Q: Which surface does this 65-residue minibinder cover on its target, a Coq4 family protein from Microcystis?

Target: MLFTTNLIGVTKGIISLLQNPGNTLSVYDIEDGLKESCLQRLSLQYVKSDQATAQIIAQRYLAASPCLETLLKLPEDSLGYHYATHLISLNFDPNFYRSIQVNSDTDYRLLRLRQTHDIWHIVTGFGVDVTGELQLKAFELSQTRRPLAIVLLLGGLFGALFSS

Starting binder: MSLSELEKKAEERAKKIAEAASSILGGKGMSKKSRKKFVRRLKFAFLVMELLEYFKSKVKKALSS

Predicted complex (target, then binder):
């Protein structure tokens, strides 16, 4: 069965990557390995079941590039001010992802998730430490049902089991 | 702490975060539908984190014996 073969291959890949939790390049390799999985397709179908989200994906909508200087002029309790101070504290370029080529709905969703990641930190209040990043992945799982979120949460669990 | 107590705590925390997020968004904040969805997703995240912490604690206790 196609699904049985895909599931076995994905499971073996997940187990292999969990055995090497300290390799940050593994996150990109896991994403590539999951890109054509049945779980990734189901995740995309799930988010596209919301008509507004499906329209955004179809249009390849990208918000205008933010100007951090302009955002810093906003009230200190605004989203824009919080976003600008957050990115400055991390020395992160808000335009980093705008050159990434989008060839599929999956590519677009990944781009949008990466571009909005820091906004979700601000909106949820989850920190940028390991605990906060895991909290955000759990939040993302409920939002997208992405297989990468499942793998990273399981990695955190198994990492805790083996780091004792 | 029971599952019911964990869920109640997670919901209380999620509602406080949703209130703060509405303030940050300005204007009317989130719609009632969006706020309910946001609270549900936050509650899920907190319950998942409680589960992870529970298993971490059990493993550490077992290995220290």
């Amino acid at each position: 069965m196609l699904f049985t073969t895909n599931l076995i291959g994905v499971t073996k890949g997940i187990i292999s990557l969990l055995q090497n939790p300290g390799n940050t390049l593994s996150v990109y390799d896991i994403e590539d390995g999951l890109k054509e999985s049945c779980l990734q397709r189901l995740s995309l179908q799930y988010v596209k079941s919301d008509q507004a989200t499906a329209q955004i994906i179809a249009q390849r909508y990208l918000a205008a590039s933010p100007c951090l200087e302009t955002l810093l002029k906003l009230p200190e309790d605004s989203l824009g001010y919080h976003y600008a101070t957050h990115l400055i504290s991390l020395n992160f370029d808000p335009n980093f992802y705008r050159s990434i080529q989008v060839n599929s709905d999956t590519d677009y969703r990944l781009l949008r998730l990466r571009q909005t990641h820091d906004i979700w930190h601000i909106v949820t209040g989850f920190g940028v430490d390991v605990t906060g990043e895991l909290q955000l992945k759990a939040f993302e799982l409920s939002q997208t049902r992405r297989p990468l979120a499942i793998v990273l949460l399981l990695g955190g669990l198994f990492g805790a089991l083996f780091s004792s | 702490m029971s599952l019911s107590e964990l869920e109640k705590k997670a919901e209380e925390r999620a509602k406080k975060i949703a209130e703060a997020a509405s303030s940050i968004l300005g204007g009317k904040g989130m719609s009632k539908k969006s706020r309910k969805k946001f609270v549900r997703r936050l509650k899920f995240a907190f319950l998942v984190m409680e589960l992870l912490e529970y298993f971490k604690s059990k493993v550490k206790k077992a290995l220290s014996s």

A: Its two helices cover a largely helical, hydrophobic surface, including target Phe126, Phe139 and Leu157, with polar Ser142 and Gln143 alongside. All structures and binding outcomes here are computed rather than measured.

Q: Each trial mutates the best binder so far, the parent sequence. What does phenylalanine 46 to histidine do?

A: Predicted binding is reduced. Binder Phe46 rests against target Phe126, a contact that polar histidine may serve less well, though the variant cannot be placed reliably.

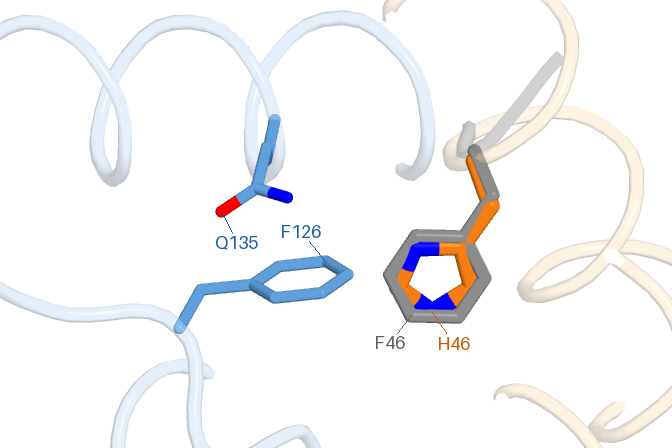
Phenylalanine 46 to histidine near target Phe126 and Gln135, with the old side chain gray, the new orange and target residues blue. Each close-up shows one of several predicted models, with close polar atoms joined by dashes; a bond that most other predictions lack is treated as absent in the text.

Q: And arginine 41 to leucine?

A: The modelled interface deteriorates sharply. Arg41 lies against target Phe139, Ser142 and Gln143. Leucine's contacts are uncertain, but it may be a poor match for this partly polar patch.

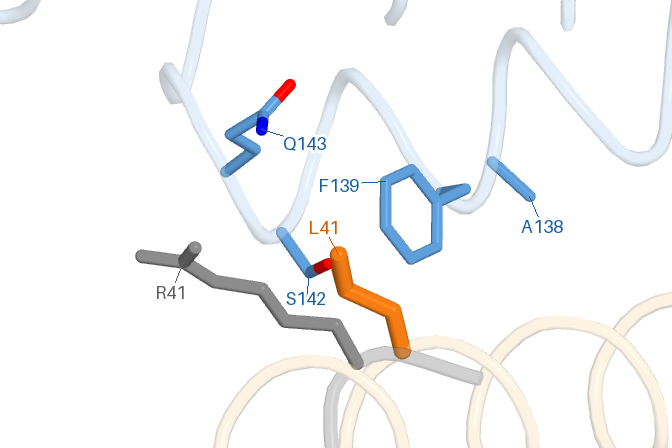
Arginine 41 to leucine, overlaid on the parent's pose, near target Phe139, Ser142 and Gln143.

Q: What about arginine 41 to tyrosine?

A: It comes out far behind in the prediction, with no dependable binding arrangement. A ring with a polar group is apparently not enough here.

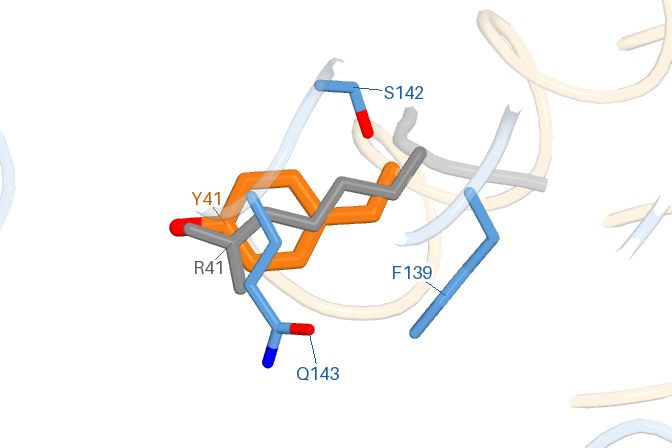
Arginine 41 to tyrosine beside target Phe139, Ser142 and Gln143.

Q: And arginine 41 to histidine?

A: Predicted binding is improved, and His41 joins the parent sequence. It keeps arginine's contacts and adds a hydrogen bond to target Ser142. Its compact ring probably positions a polar atom where tyrosine cannot, while leucine's side chain has none.

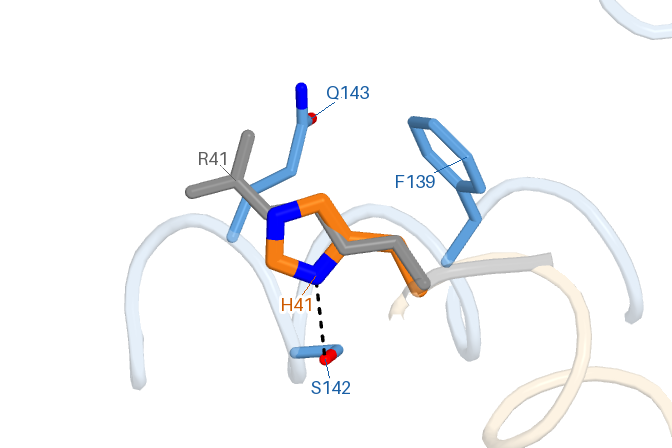
Arginine 41 to histidine beside target Phe139, Ser142 and Gln143.

Q: How do alanine 21 to leucine, leucine 42 to histidine and valine 59 to arginine fare together?

A: The variant is expected to be a much weaker binder, and its placement is uncertain. In the parent sequence, Ala21 meets target Val123, Leu42 meets target Thr124, Phe126 and Phe139, and Val59 meets target Leu161. Crowding or buried polarity could be responsible, but no single mutation can be blamed.

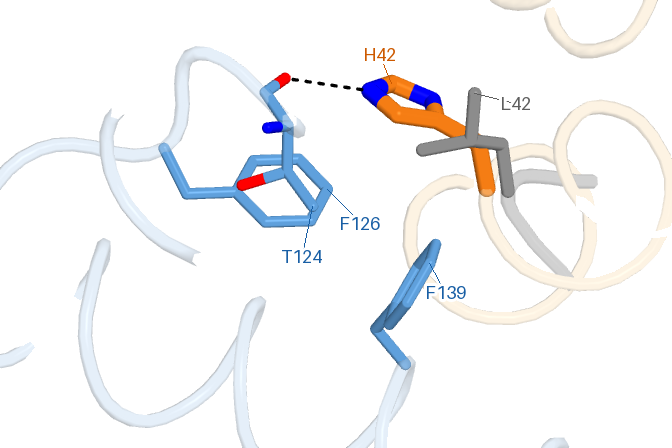
Leucine 42 to histidine near target Thr124, Phe126 and Phe139.

Q: What about isoleucine 24 to methionine, phenylalanine 38 to isoleucine and lysine 56 to tyrosine?

A: The modelled interface deteriorates. Met24 adds target His82 and Ile122, and Tyr56 settles against target Leu157, Ala160 and Leu161. However, Phe38 spans target Trp120, Val123, Thr124 and Phe139, whereas Ile38 reaches only Trp120. That loss may outweigh the gains.

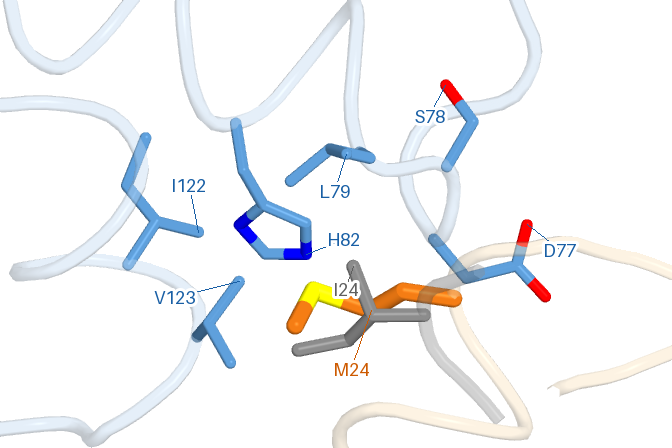
Isoleucine 24 to methionine near target Leu79, His82 and Ile122.

Q: And alanine 20 to arginine, isoleucine 24 to leucine and lysine 56 to valine?

A: This trial comes out ahead in the prediction, and all three carry forward. Arg20 gains a hydrogen bond to the backbone of target Ile122. Leu24 keeps the backbone hydrogen bond with target Leu79 and adds contact with His82. Val56 sits against target Ala160 and Leu161, which lysine only grazes.

Elsewhere, binder Phe55 reaches target Leu157, and binder Lys60 hydrogen-bonds to the backbone of target Ala160 and Ser163. Closer hydrophobic packing may help, but the contributions are not separated.

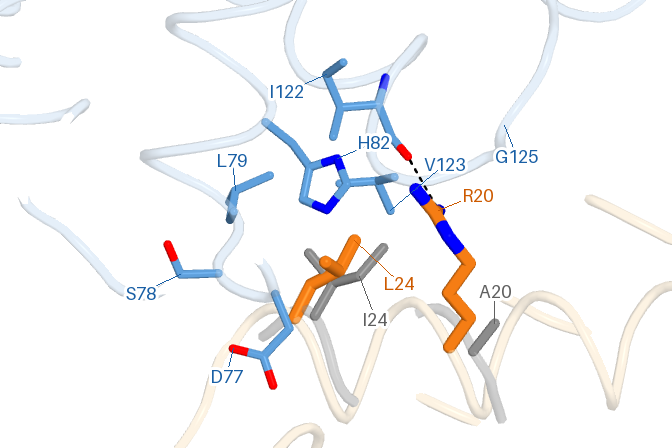
Isoleucine 24 to leucine and alanine 20 to arginine near target Leu79, His82 and Ile122.

Q: What comes of phenylalanine 44 to leucine, leucine 52 to isoleucine and phenylalanine 55 to tryptophan?

A: Predicted binding is greatly reduced. Leu44 keeps target Ser142 but loses Ala138 and Leu141, Ile52 shifts from target Leu157 to Leu153, and Trp55 loses hold of Leu157. All remain hydrophobic, so shape probably matters.

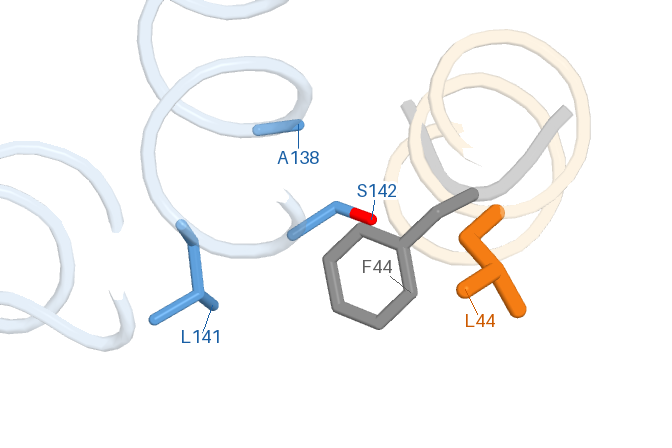
Phenylalanine 44 to leucine beside target Ala138, Leu141 and Ser142.

Q: And phenylalanine 46 to tryptophan?

A: A weaker binder is expected. Trp46 loses the contact with target Phe126 and finds no lasting replacement. Taken with histidine's result, this suggests the site suits phenylalanine's size and nonpolar ring.

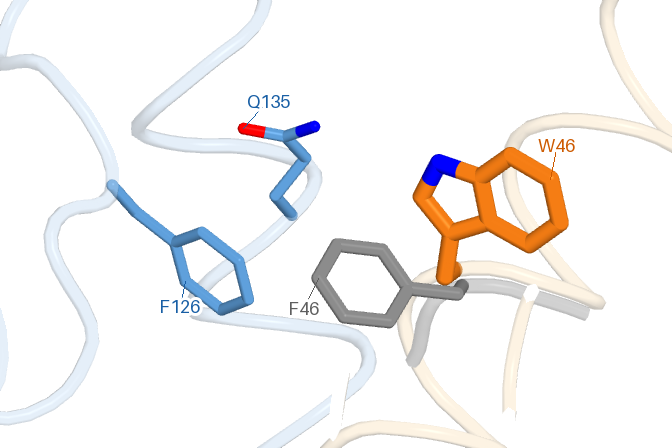
Phenylalanine 46 to tryptophan near target Phe126 and Gln135.

Q: How about arginine 13 to tyrosine, phenylalanine 44 to aspartate and lysine 60 to arginine?

A: The combination falls behind in the prediction. Tyr13, like arginine, only brushes the target. Asp44 hydrogen-bonds to target Ser142 but gives up Ala138 and Leu141, and Arg60 trades a hydrogen bond with target Ser163 for one with Ser164. Binder Leu24, Leu42 and Phe46 also lose contacts, so the new bonds may not repay the lost packing.

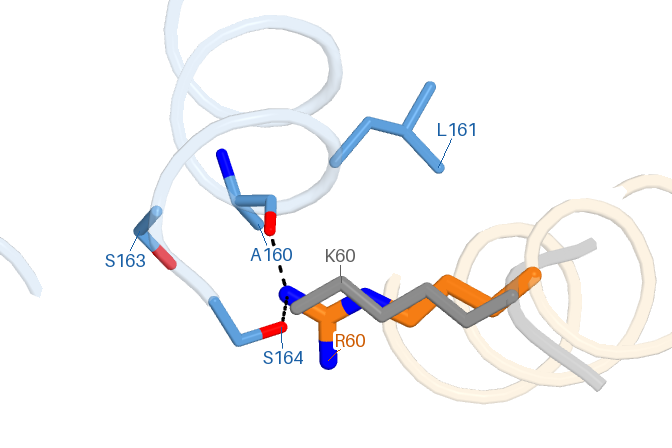
Lysine 60 to arginine near target Ala160, Ser163 and Ser164.

Q: What does isoleucine 17 to asparagine do?

A: The modelled interface deteriorates. Asn17 replaces packing against target Thr124 with a hydrogen bond to its backbone, while binder Leu24 and Phe38 lose packing against target Leu79 and Trp120, respectively. Isoleucine's nonpolar bulk may seat the binder better.

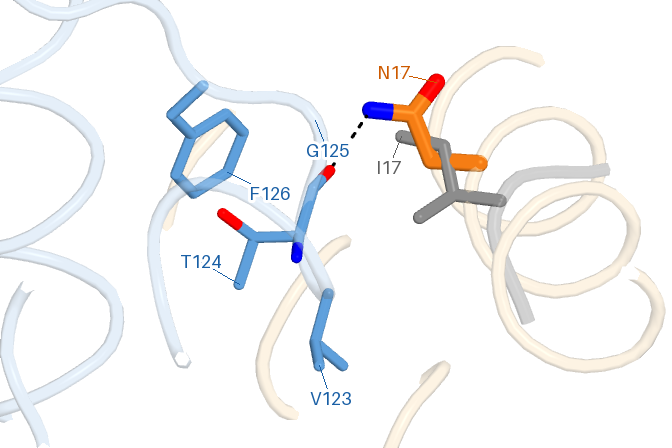
Isoleucine 17 to asparagine near target Val123, Thr124 and Phe126.

Q: And arginine 20 to threonine?

A: Predicted binding is essentially unchanged, so Arg20 stays. Threonine loses the hydrogen bond to target Ile122, suggesting that bond contributes little.

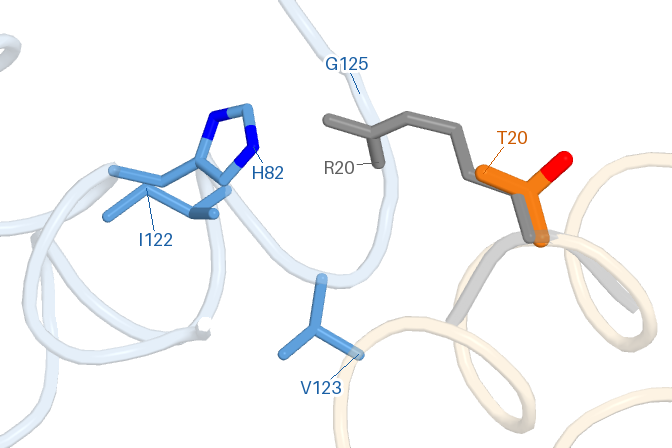
Arginine 20 to threonine near target His82 and Ile122.

Q: What about alanine 21 to methionine?

A: It is expected to bind more weakly. Met21 presses on target Val123, which alanine now only skims, but binder Phe38 and Leu42 both lose target Thr124. The extra bulk may push them away.

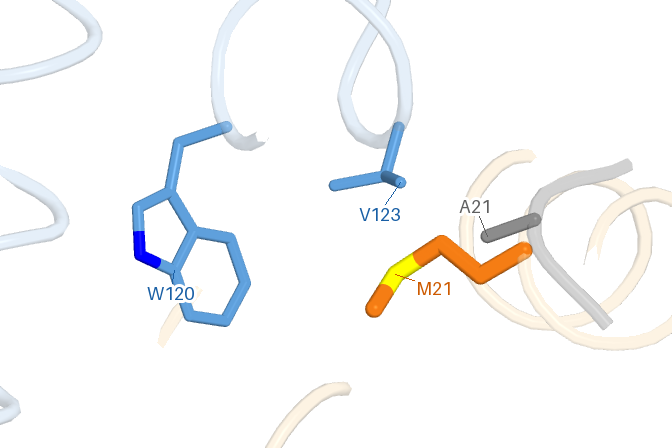
Alanine 21 to methionine beside target Trp120 and Val123.

Q: And arginine 20 to leucine?

A: It comes out about level in the prediction, and the parent sequence stands. Leu20 makes no lasting target contact, so the bond to target Ile122 again looks dispensable.

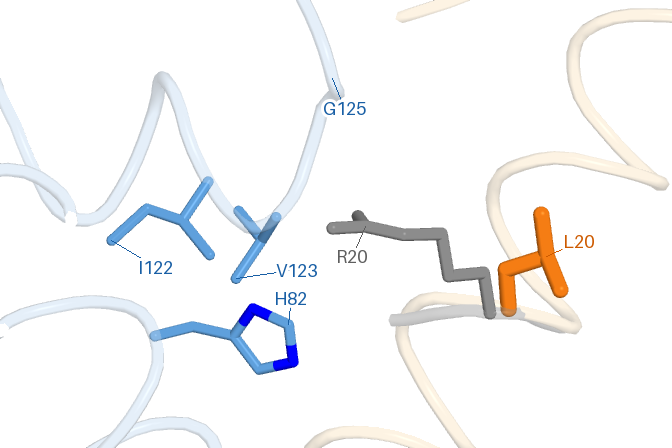
Arginine 20 to leucine near target His82 and Ile122.

Q: How does serine 65 to glutamine fare?

A: The modelled interface is about as good as before, and Ser65 stays. Neither residue engages the target steadily from the binder's tip.

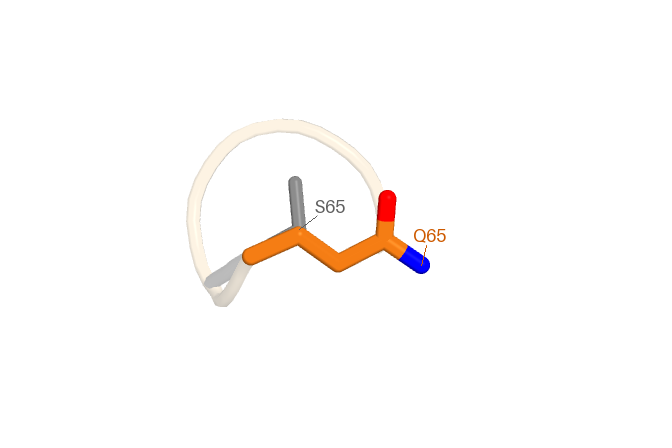
Serine 65 to glutamine, with no target residue close enough to draw.

Q: And leucine 52 to methionine?

A: The modelled interface improves, and Met52 is kept. It retains target Leu157 and adds Leu153. Its longer, flexible side chain probably bridges the two, whereas leucine and the earlier isoleucine each reach only one.

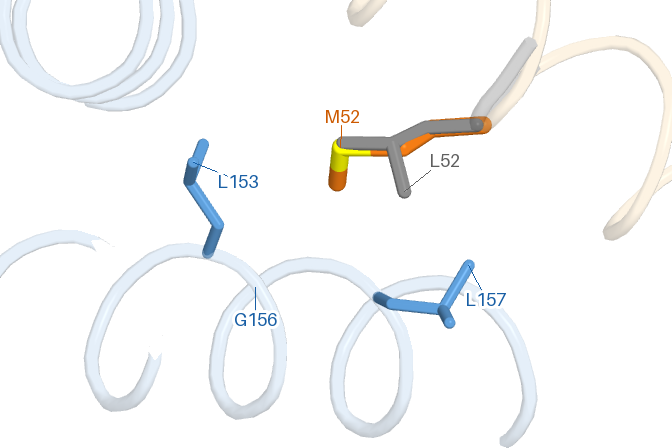
Leucine 52 to methionine beside target Leu153, Gly156 and Leu157.

Q: Which design is best overall?

A: The one carrying Arg20, Leu24, His41, Met52 and Val56. It is expected to be a much stronger binder than the starting design, and its interface is confidently predicted.

Final binder: MSLSELEKKAEERAKKIAERASSLLGGKGMSKKSRKKFVRHLKFAFLVMELMEYFVSKVKKALSS

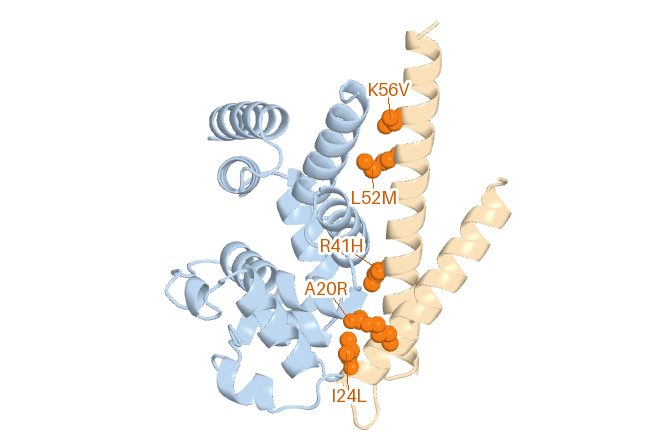
The final complex, with the target pale blue, the binder pale orange and side chains that differ from the start as orange spheres.

Q: What does this target want from a binder?

A: The predictions favor a closely fitted hydrophobic face on the binder's second helix. Phe38, Leu42, Phe44 and Phe46 cover the target around Trp120, Phe126, Phe139 and Leu141, while flexible Met52, with Phe55, Val56 and Val59, covers Leu153 to Leu161. Compact, polar His41 suits target Ser142. On the first helix, they favor nonpolar Ile17 and Leu24 and a small Ala21. Binder positions 20 and 65 tolerate the changes tried, and the preferences at 24, 38, 42, 44, 55, 56 and 59 rest only on combined mutations.

The predictions argue against leucine or tyrosine at binder position 41, histidine or tryptophan at 46, bulk at 21, and giving up hydrophobic packing to gain a hydrogen bond.